# Designing a minibinder for a Bacillota GRAM domain-containing protein

The target was a GRAM domain-containing protein from Bacillota.

Target sequence: MGGAYSASLCRGGITGGCLTIQPGGLLFTTQKIQVPRDKRRIFIPFADLRGVGPSRVFGFPAVRLETGAQGWEFVIFRRAAFLRELRSCWLGREISF

Starting binder: MDEEDKKALNELKEYAEKLLEEGKPSKEELREKIMEIVESKRPSAEVIEKMLSLAAIVEELEE

Modelled complex:
């Protein structure tokens, strides 16, 4: 059971939404219907994650997720809580902090 | 738009009005104000997106 966190995806622009910790990965969703479908729902499987760590976007607290294909950055104001829960949900998974 | 969203936007608007009267605040001051509003008002993700977009624009206009 994972929590949902207000998050802003920072990729070419800023897209506000929700980043949810699920049993198999991270799901980013946004309610904005004018956002292209490929940016309204983004699922990042834990199996694809190579690194997770704190970062900074315009000085705001962010989390950087590294996969084999690309990196993702999300501004998450509740960053410490997000990372703590992600570690808790990562029972037996390979997530580097 | 709910009450927390309106309060968050109004607080930022009041800060922007002060900006016009006093000259521009530092980027650090703007960032700190946004952090304060988000923590106190807990606005929607859409409002947070708008606030972050403003911060990005201000940062680019610094030069």
């Amino acid at each position: 059971m994972g929590g949902a966190y207000s998050a802003s995806l920072c990729r070419g622009g800023i897209t506000g939404g929700c980043l949810t910790i699920q049993p198999g990965g991270l799901l980013f969703t946004t309610q904005k219907i004018q956002v292209p479908r490929d940016k309204r729902r983004i699922f990042i499987p834990f199996a694809d994650l190579r690194g997770v760590g704190p970062s900074r976007v315009f000085g705001f607290p962010a989390v950087r997720l590294e996969t084999g294909a690309q990196g993702w950055e999300f501004v998450i104001f509740r960053r410490a809580a997000f990372l703590r829960e992600l570690r808790s949900c990562w029972l037996g998974r390979e997530i580097s902090f | 738009m709910d009450e927390e969203d309106k309060k968050a936007l109004n607080e930022l608007k009041e800060y922007a009005e002060k900006l016009l009267e006093e000259g521009k605040p530092s980027k650090e001051e703007l960032r700190e104000k946004i952090m304060e509003i988000v923590e106190s008002k807990r606005p929607s993700a859409e409002v947070i997106e708008k606030m972050l977009s403003l911060a990005a624009i201000v940062e680019e206009l610094e030069e």

All structures and binding outcomes described here were computed, and none was measured.

## Helices 2 and 3 of the binder

Round 1 introduced I34N in helix 2 and L52F in helix 3. Neither old residue had an assignable partner, because the starting binder could not be placed reliably on the target. The pair left a weaker predicted binder, also without a dependable position. Asparagine may have been a poor replacement for a hydrophobic helix residue, but no contacts could confirm that.

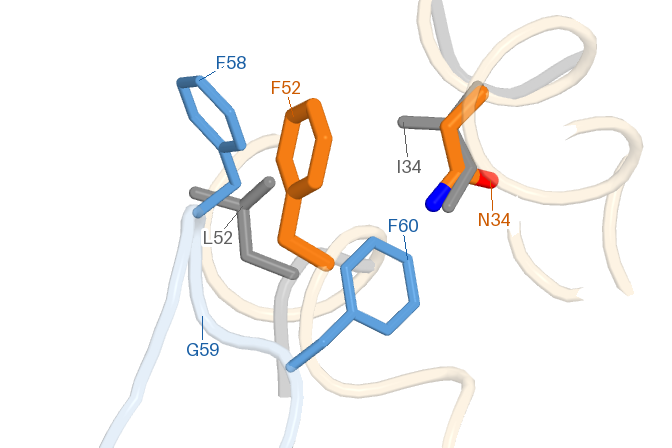
L52F and I34N near target F58, G59 and F60, with the old binder laid onto the new pose; old side chains are gray, new ones orange and target residues blue. Here and below, any dashes link polar atoms that lie close in one sampled model; the text goes by what most predictions agree on, which may be fewer bonds.

Round 2 returned to the start, combining R31Q in helix 2 with A45M and L52F in helix 3. Predicted binding was looser, and the placement remained uncertain.

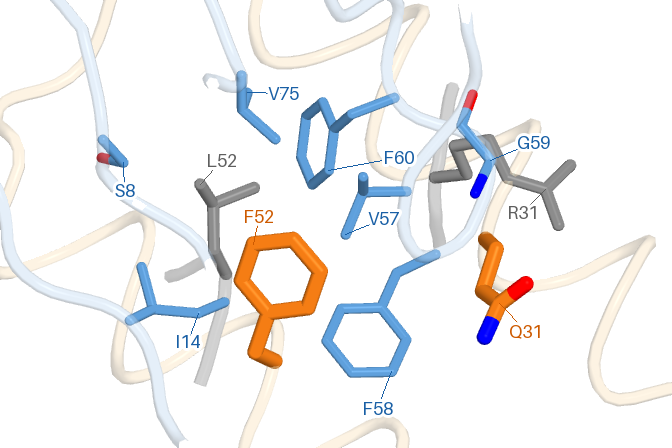
L52F and R31Q with target residues including I14, F58, F60 and V75.

Round 3 put R31T and V38M in helix 2 and A45N in helix 3. Against the start, still the current lead, this was predicted to be a poorer binder. No trustworthy interface emerged to explain why.

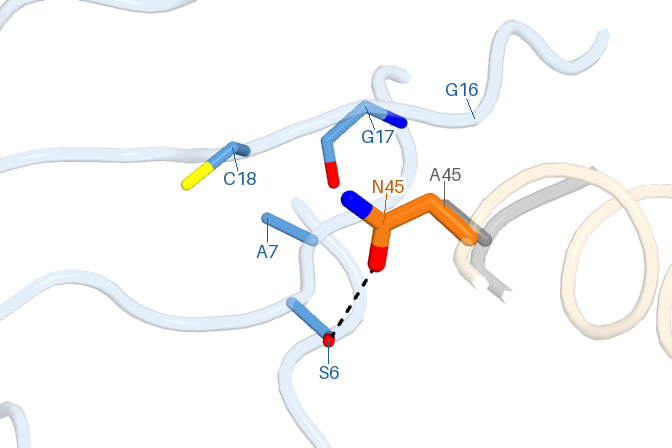
A45N with target S6, A7, G16, G17 and C18.

Round 4 paired L52Y with E59D, both in helix 3. After these substitutions the binder was expected to bind more loosely, and it still had no settled position. Aspartate generally favors helices less than glutamate, which may have contributed.

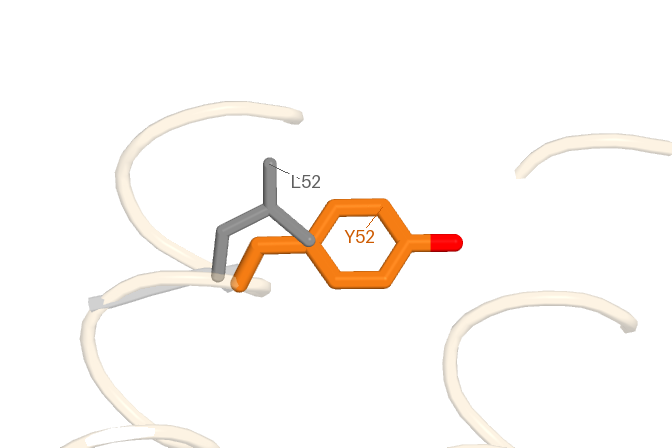
L52Y, with the old binder laid onto the new pose and no target residue close enough to draw.

Round 5 tried R31K and L52M, preserving the charge of one site and the hydrophobicity of the other. The variant lost predicted affinity, and its docking stayed unresolved.

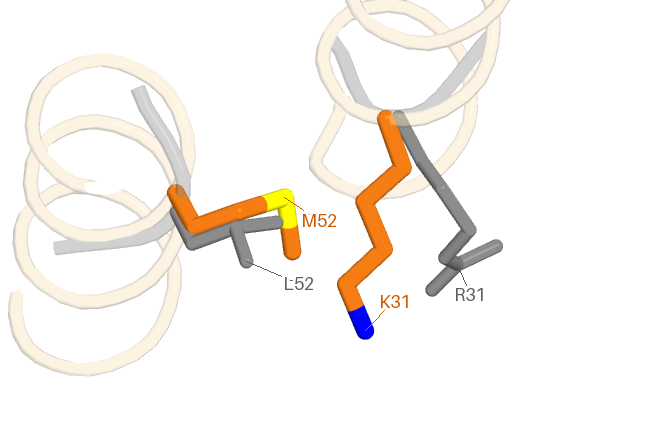
L52M and R31K, with the old binder laid onto the new pose and no target residue within drawing range.

Round 6 combined M35L in helix 2 with E49R, a charge reversal, and the bulkier A56L in helix 3. So edited, the binder was predicted to bind less strongly, with no reliable contacts to interpret.

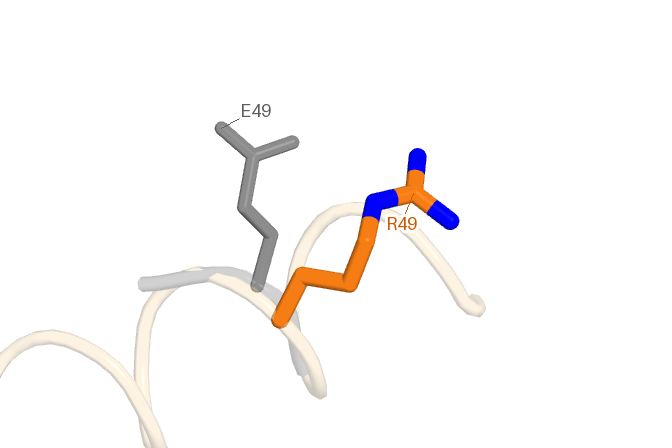
E49R, with the old binder laid onto the new pose and no target residue near enough to show.

Round 7 shortened two helix 3 side chains through A55G and E59S. This left a weaker predicted binder, again of uncertain placement. Glycine and serine may have loosened the helix.

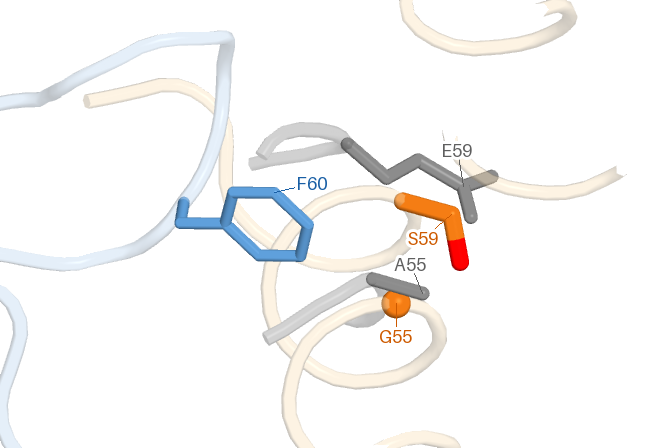
A55G and E59S near target F60, with the old binder laid onto the new pose.

Round 8 made I34V in helix 2, A45P near the start of helix 3 and L52I further along it, all at sites with no known partner. Predicted binding was tighter, and the variant became the current lead. The binder now had a credible position. Its V34 lay against target F60 and F77, its P45 against target G16 and G17, and its I52 among target I14, F60, V75 and F77.

The branched aliphatic side chains plausibly fitted this largely aromatic patch. Proline is tolerated in a helix's first turn, and its ring could sit close to a strand whose glycines offered no side chains. The three substitutions came together, so none could be credited alone.

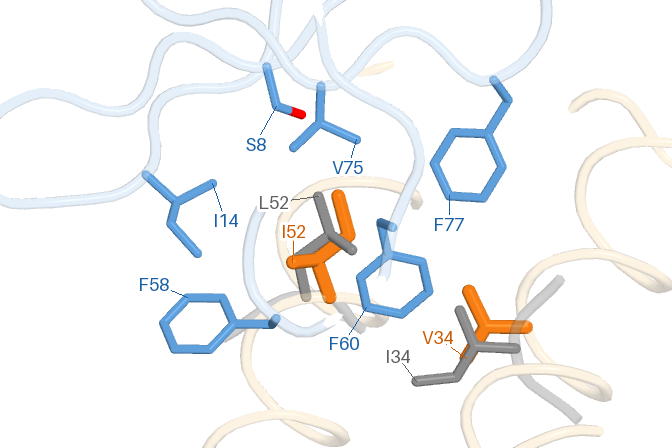
L52I and I34V with target residues including I14, F60, V75 and F77.

## The target's glycine-rich strand and aromatic patch

Round 9 made I48V and E49R in helix 3. Binder I48 had rested on target F77. Binder E49 had lain against target I14, T15 and K32, forming a salt bridge with that lysine and a hydrogen bond to the backbone of target G16.

Against the current lead, the variant was predicted to be a much poorer binder, and it could no longer be placed reliably. Arginine would have put a positive charge beside target K32, while valine may have fallen short of target F77. Either could have contributed.

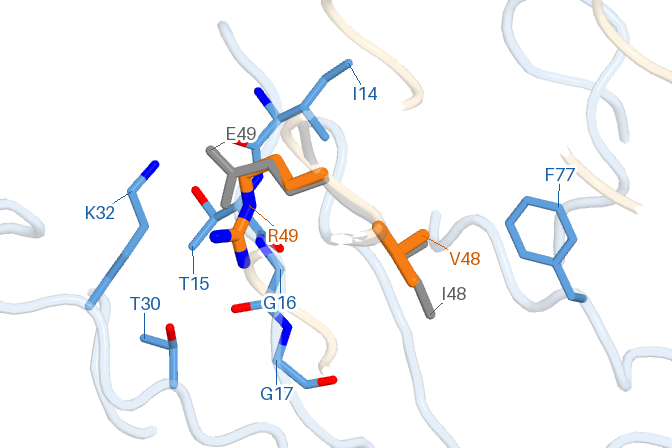
E49R and I48V with target residues including G16, K32 and F77, the variant laid onto the earlier design's pose.

Round 10 combined M35E, I52L and E62L. Binder M35 in helix 2 had touched target F60, P61 and F77, I52 had occupied the hydrophobic patch, and E62 at the end of helix 3 had no consistent partner. Afterward the binder was expected to bind far more loosely, and its defined position was gone. A carboxylate against aromatic rings was a likely cost, and leucine's different branching may have been another.

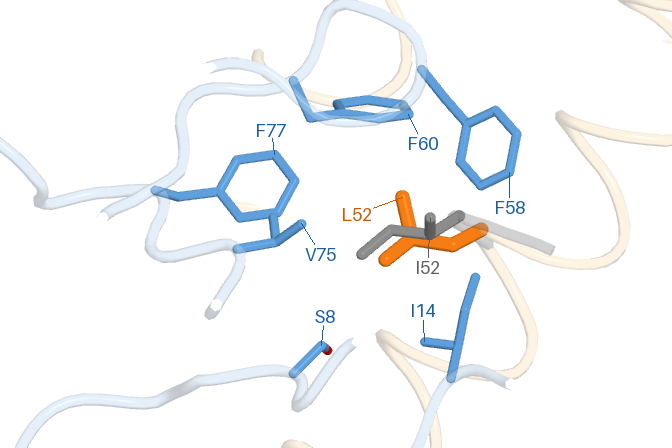
I52L with target residues including I14, F60, V75 and F77, the variant laid onto the earlier design's pose.

Round 11 made R31K and P45Y. Binder R31 had lain across target G59 and F60, and P45 against target G16 and G17. The variant lost a great deal of predicted affinity and had no dependable placement. Tyrosine may have been too large for the close approach to the glycines, though the loss of arginine could also have mattered.

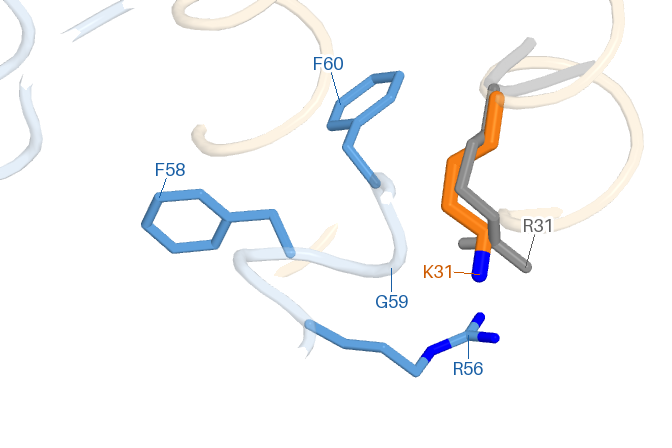
R31K with target R56, F58, G59 and F60.

Round 12 introduced S53V and E60K in helix 3. Binder S53 had only grazed target I14, and E60 had no regular contact. With these substitutions the binder was predicted to bind more strongly, and it became the current lead. Its V53 settled against target I14, K60 remained free, and M35 lost touch with target P61. Matching a hydrophobic side chain to isoleucine was the visible explanation, but the charge reversal could have helped too.

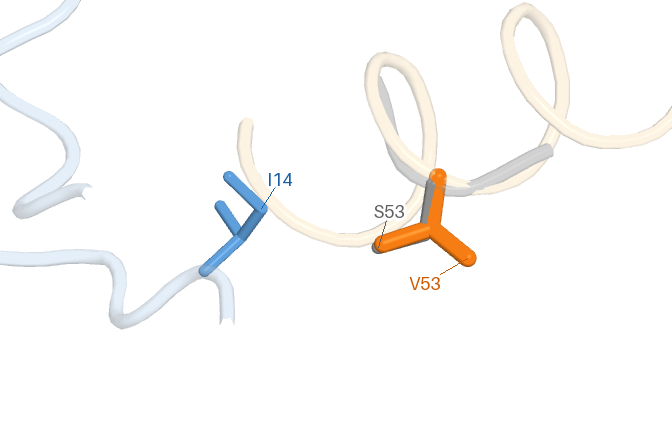
S53V with target I14.

## The target's loops and the binder's periphery

Round 13 paired R42K, in the loop before helix 3, with A55S. Binder R42 had sat near the like charge of target R78, and A55 against target F60. The pair left an equally good predicted binder and was not kept. The new lysine had no persistent contact, while the serine still met target F60. Relieving the apparent repulsion either gained little or was offset by the more polar serine.

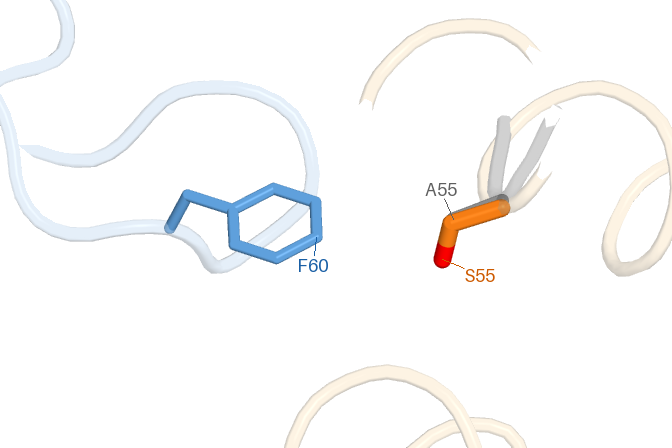
A55S with target F60.

Round 14 made R31F and A55G, where the binder's arginine had touched target G59 and F60 and its alanine the same F60. Predicted binding was looser. Binder F31 kept arginine's partners and added target F58, and I52 recovered a lapsed contact with target I14, but G55 scarcely reached target F60. Losing alanine's methyl group and helix preference may have outweighed the gains, or phenylalanine may itself have fitted poorly.

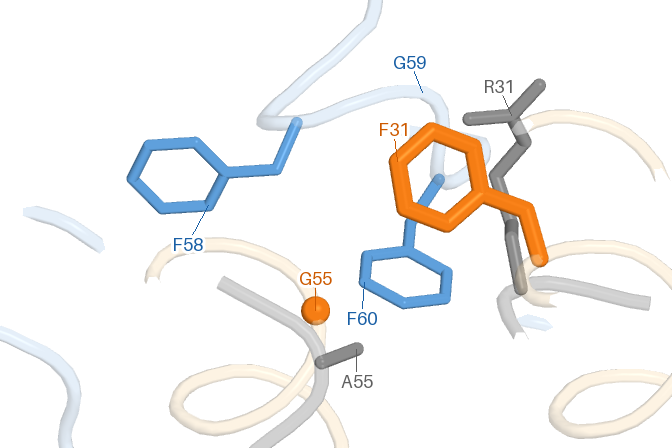
R31F and A55G with target F58, G59 and F60.

Round 15 combined K13I in helix 1 with E62M, replacing two residues without steady target partners. Against the current lead this was predicted to be a better binder, and both were carried forward. Neither new side chain engaged the target consistently, and binder V53 lost its contact with target I14. The contacts did not explain the gain.

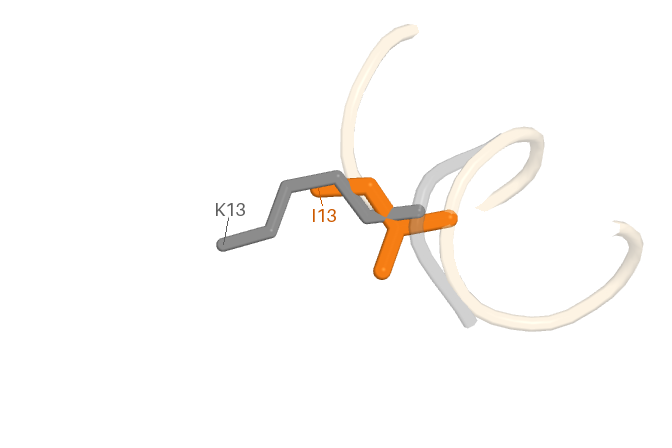
K13I, with no target residue close enough to draw.

Round 16 tested E59M alone, at a helix 3 position that had only brushed target F58. After this substitution the binder was expected to bind more tightly, and it became the current lead. Binder M59 lay against that loop phenylalanine, and V53 regained target I14. A long, flexible, nonpolar side chain probably suited the ring better than a carboxylate. The earlier aspartate and serine variants fitted that reading, although they lacked a reliable interface and carried other substitutions.

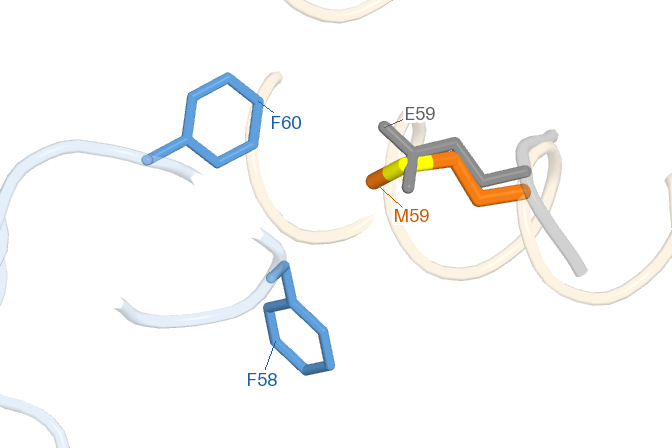
E59M with target F58 and F60.

Round 17 made L20I in helix 1 and E46M in helix 3. Binder L20 had no regular target contact, while E46 had skimmed target G16, T30, Q31 and K32. The variant roughly kept the current lead's predicted affinity and was set aside. Binder I20 remained unengaged, and M46 rested on target K32. Nonpolar contact with the lysine may simply have replaced a weak charge attraction.

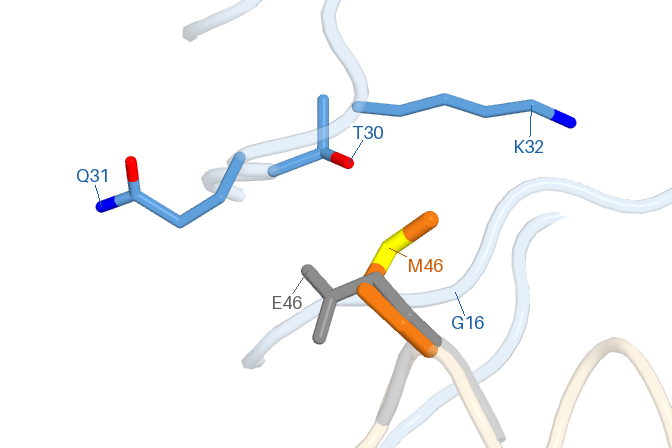
E46M with target G16, T30, Q31 and K32.

Round 18 tested R31N alone, replacing the helix 2 arginine that lay over target G59 and F60. So edited, the binder was predicted to bind less strongly. Yet N31 retained those partners and hydrogen-bonded to the backbone of target F58 and G59. Binder E49 also gained packing with target K32, and M59 with target F60, while I48 lost target F77.

The shorter side chain may have shifted the binder at the expense of that hydrophobic contact. New hydrogen bonds can be worth little when they merely replace bonds to water.

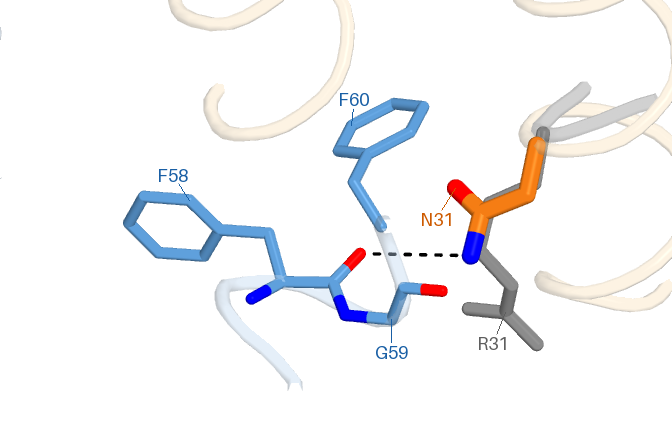
R31N with target F58, G59 and F60.

Round 19 combined R31N with Y15W in helix 1 and P25A in the following loop. Of the old residues, only R31 had steadily touched the target, at G59 and F60. The set left a much weaker predicted binder. Binder N31 made the same backbone hydrogen bonds, and W15 and A25 had no consistent partners.

Binder E49 gained packing with target G16 and K32, and R42 moved away from target R78, but P45 lost target G16 and M59 lost target F58. Since the predicted loss exceeded that for R31N alone, the other substitutions may have disturbed the binder's own fold.

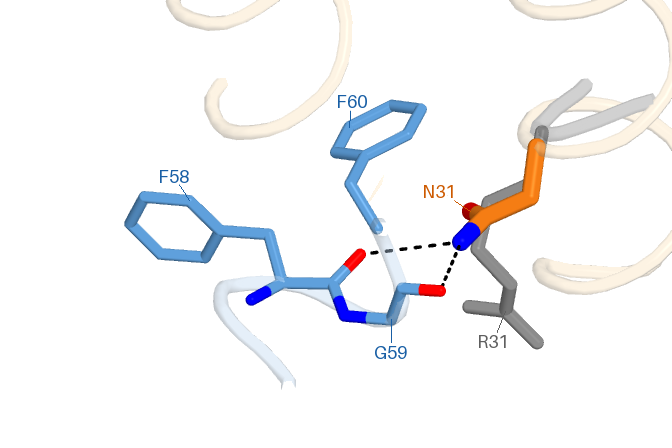
R31N, from the variant also carrying Y15W and P25A, with target F58, G59 and F60.

## What the target wants from a binder

The best design was the round 16 lead, carrying K13I, I34V, A45P, L52I, S53V, E59M, E60K and E62M. It was predicted to bind far better than the start, with a confidently modelled interface.

Final binder: MDEEDKKALNELIEYAEKLLEEGKPSKEELREKVMEIVESKRPSPEVIEKMIVLAAIVMKLME

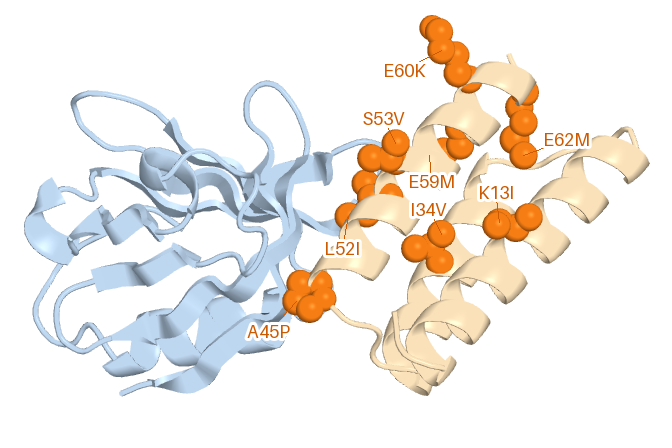
The whole final complex, with the target pale blue, the binder pale orange and side chains that differ from the start as orange spheres.

The predictions favored an aliphatic face over the target's exposed phenylalanines. Binder V34, M35, V38, I48 and I52 gathered around target F77, with V34 and I52 also meeting target F60 and I52 reaching target V75. Further along helix 3, V53 covered target I14, the small A55 sat against target F60, and A56 and M59 met target F58. Methionine at binder position 59 was the only gain tied to a single substitution.

Around that face, the models favored a compact proline at binder position 45 against target G16 and G17, and glutamate at 49 to engage target K32 and the G16 backbone. They also preferred arginine at 31 over target G59 and F60, since every variant replacing it fared worse.

The clearest substitution to avoid was asparagine at binder position 31. On evidence from combined substitutions only, the predictions also argued against a negative charge at 35, a bulky ring at 45, a shorter side chain at 48, a positive charge at 49, leucine at 52 and glycine at 55.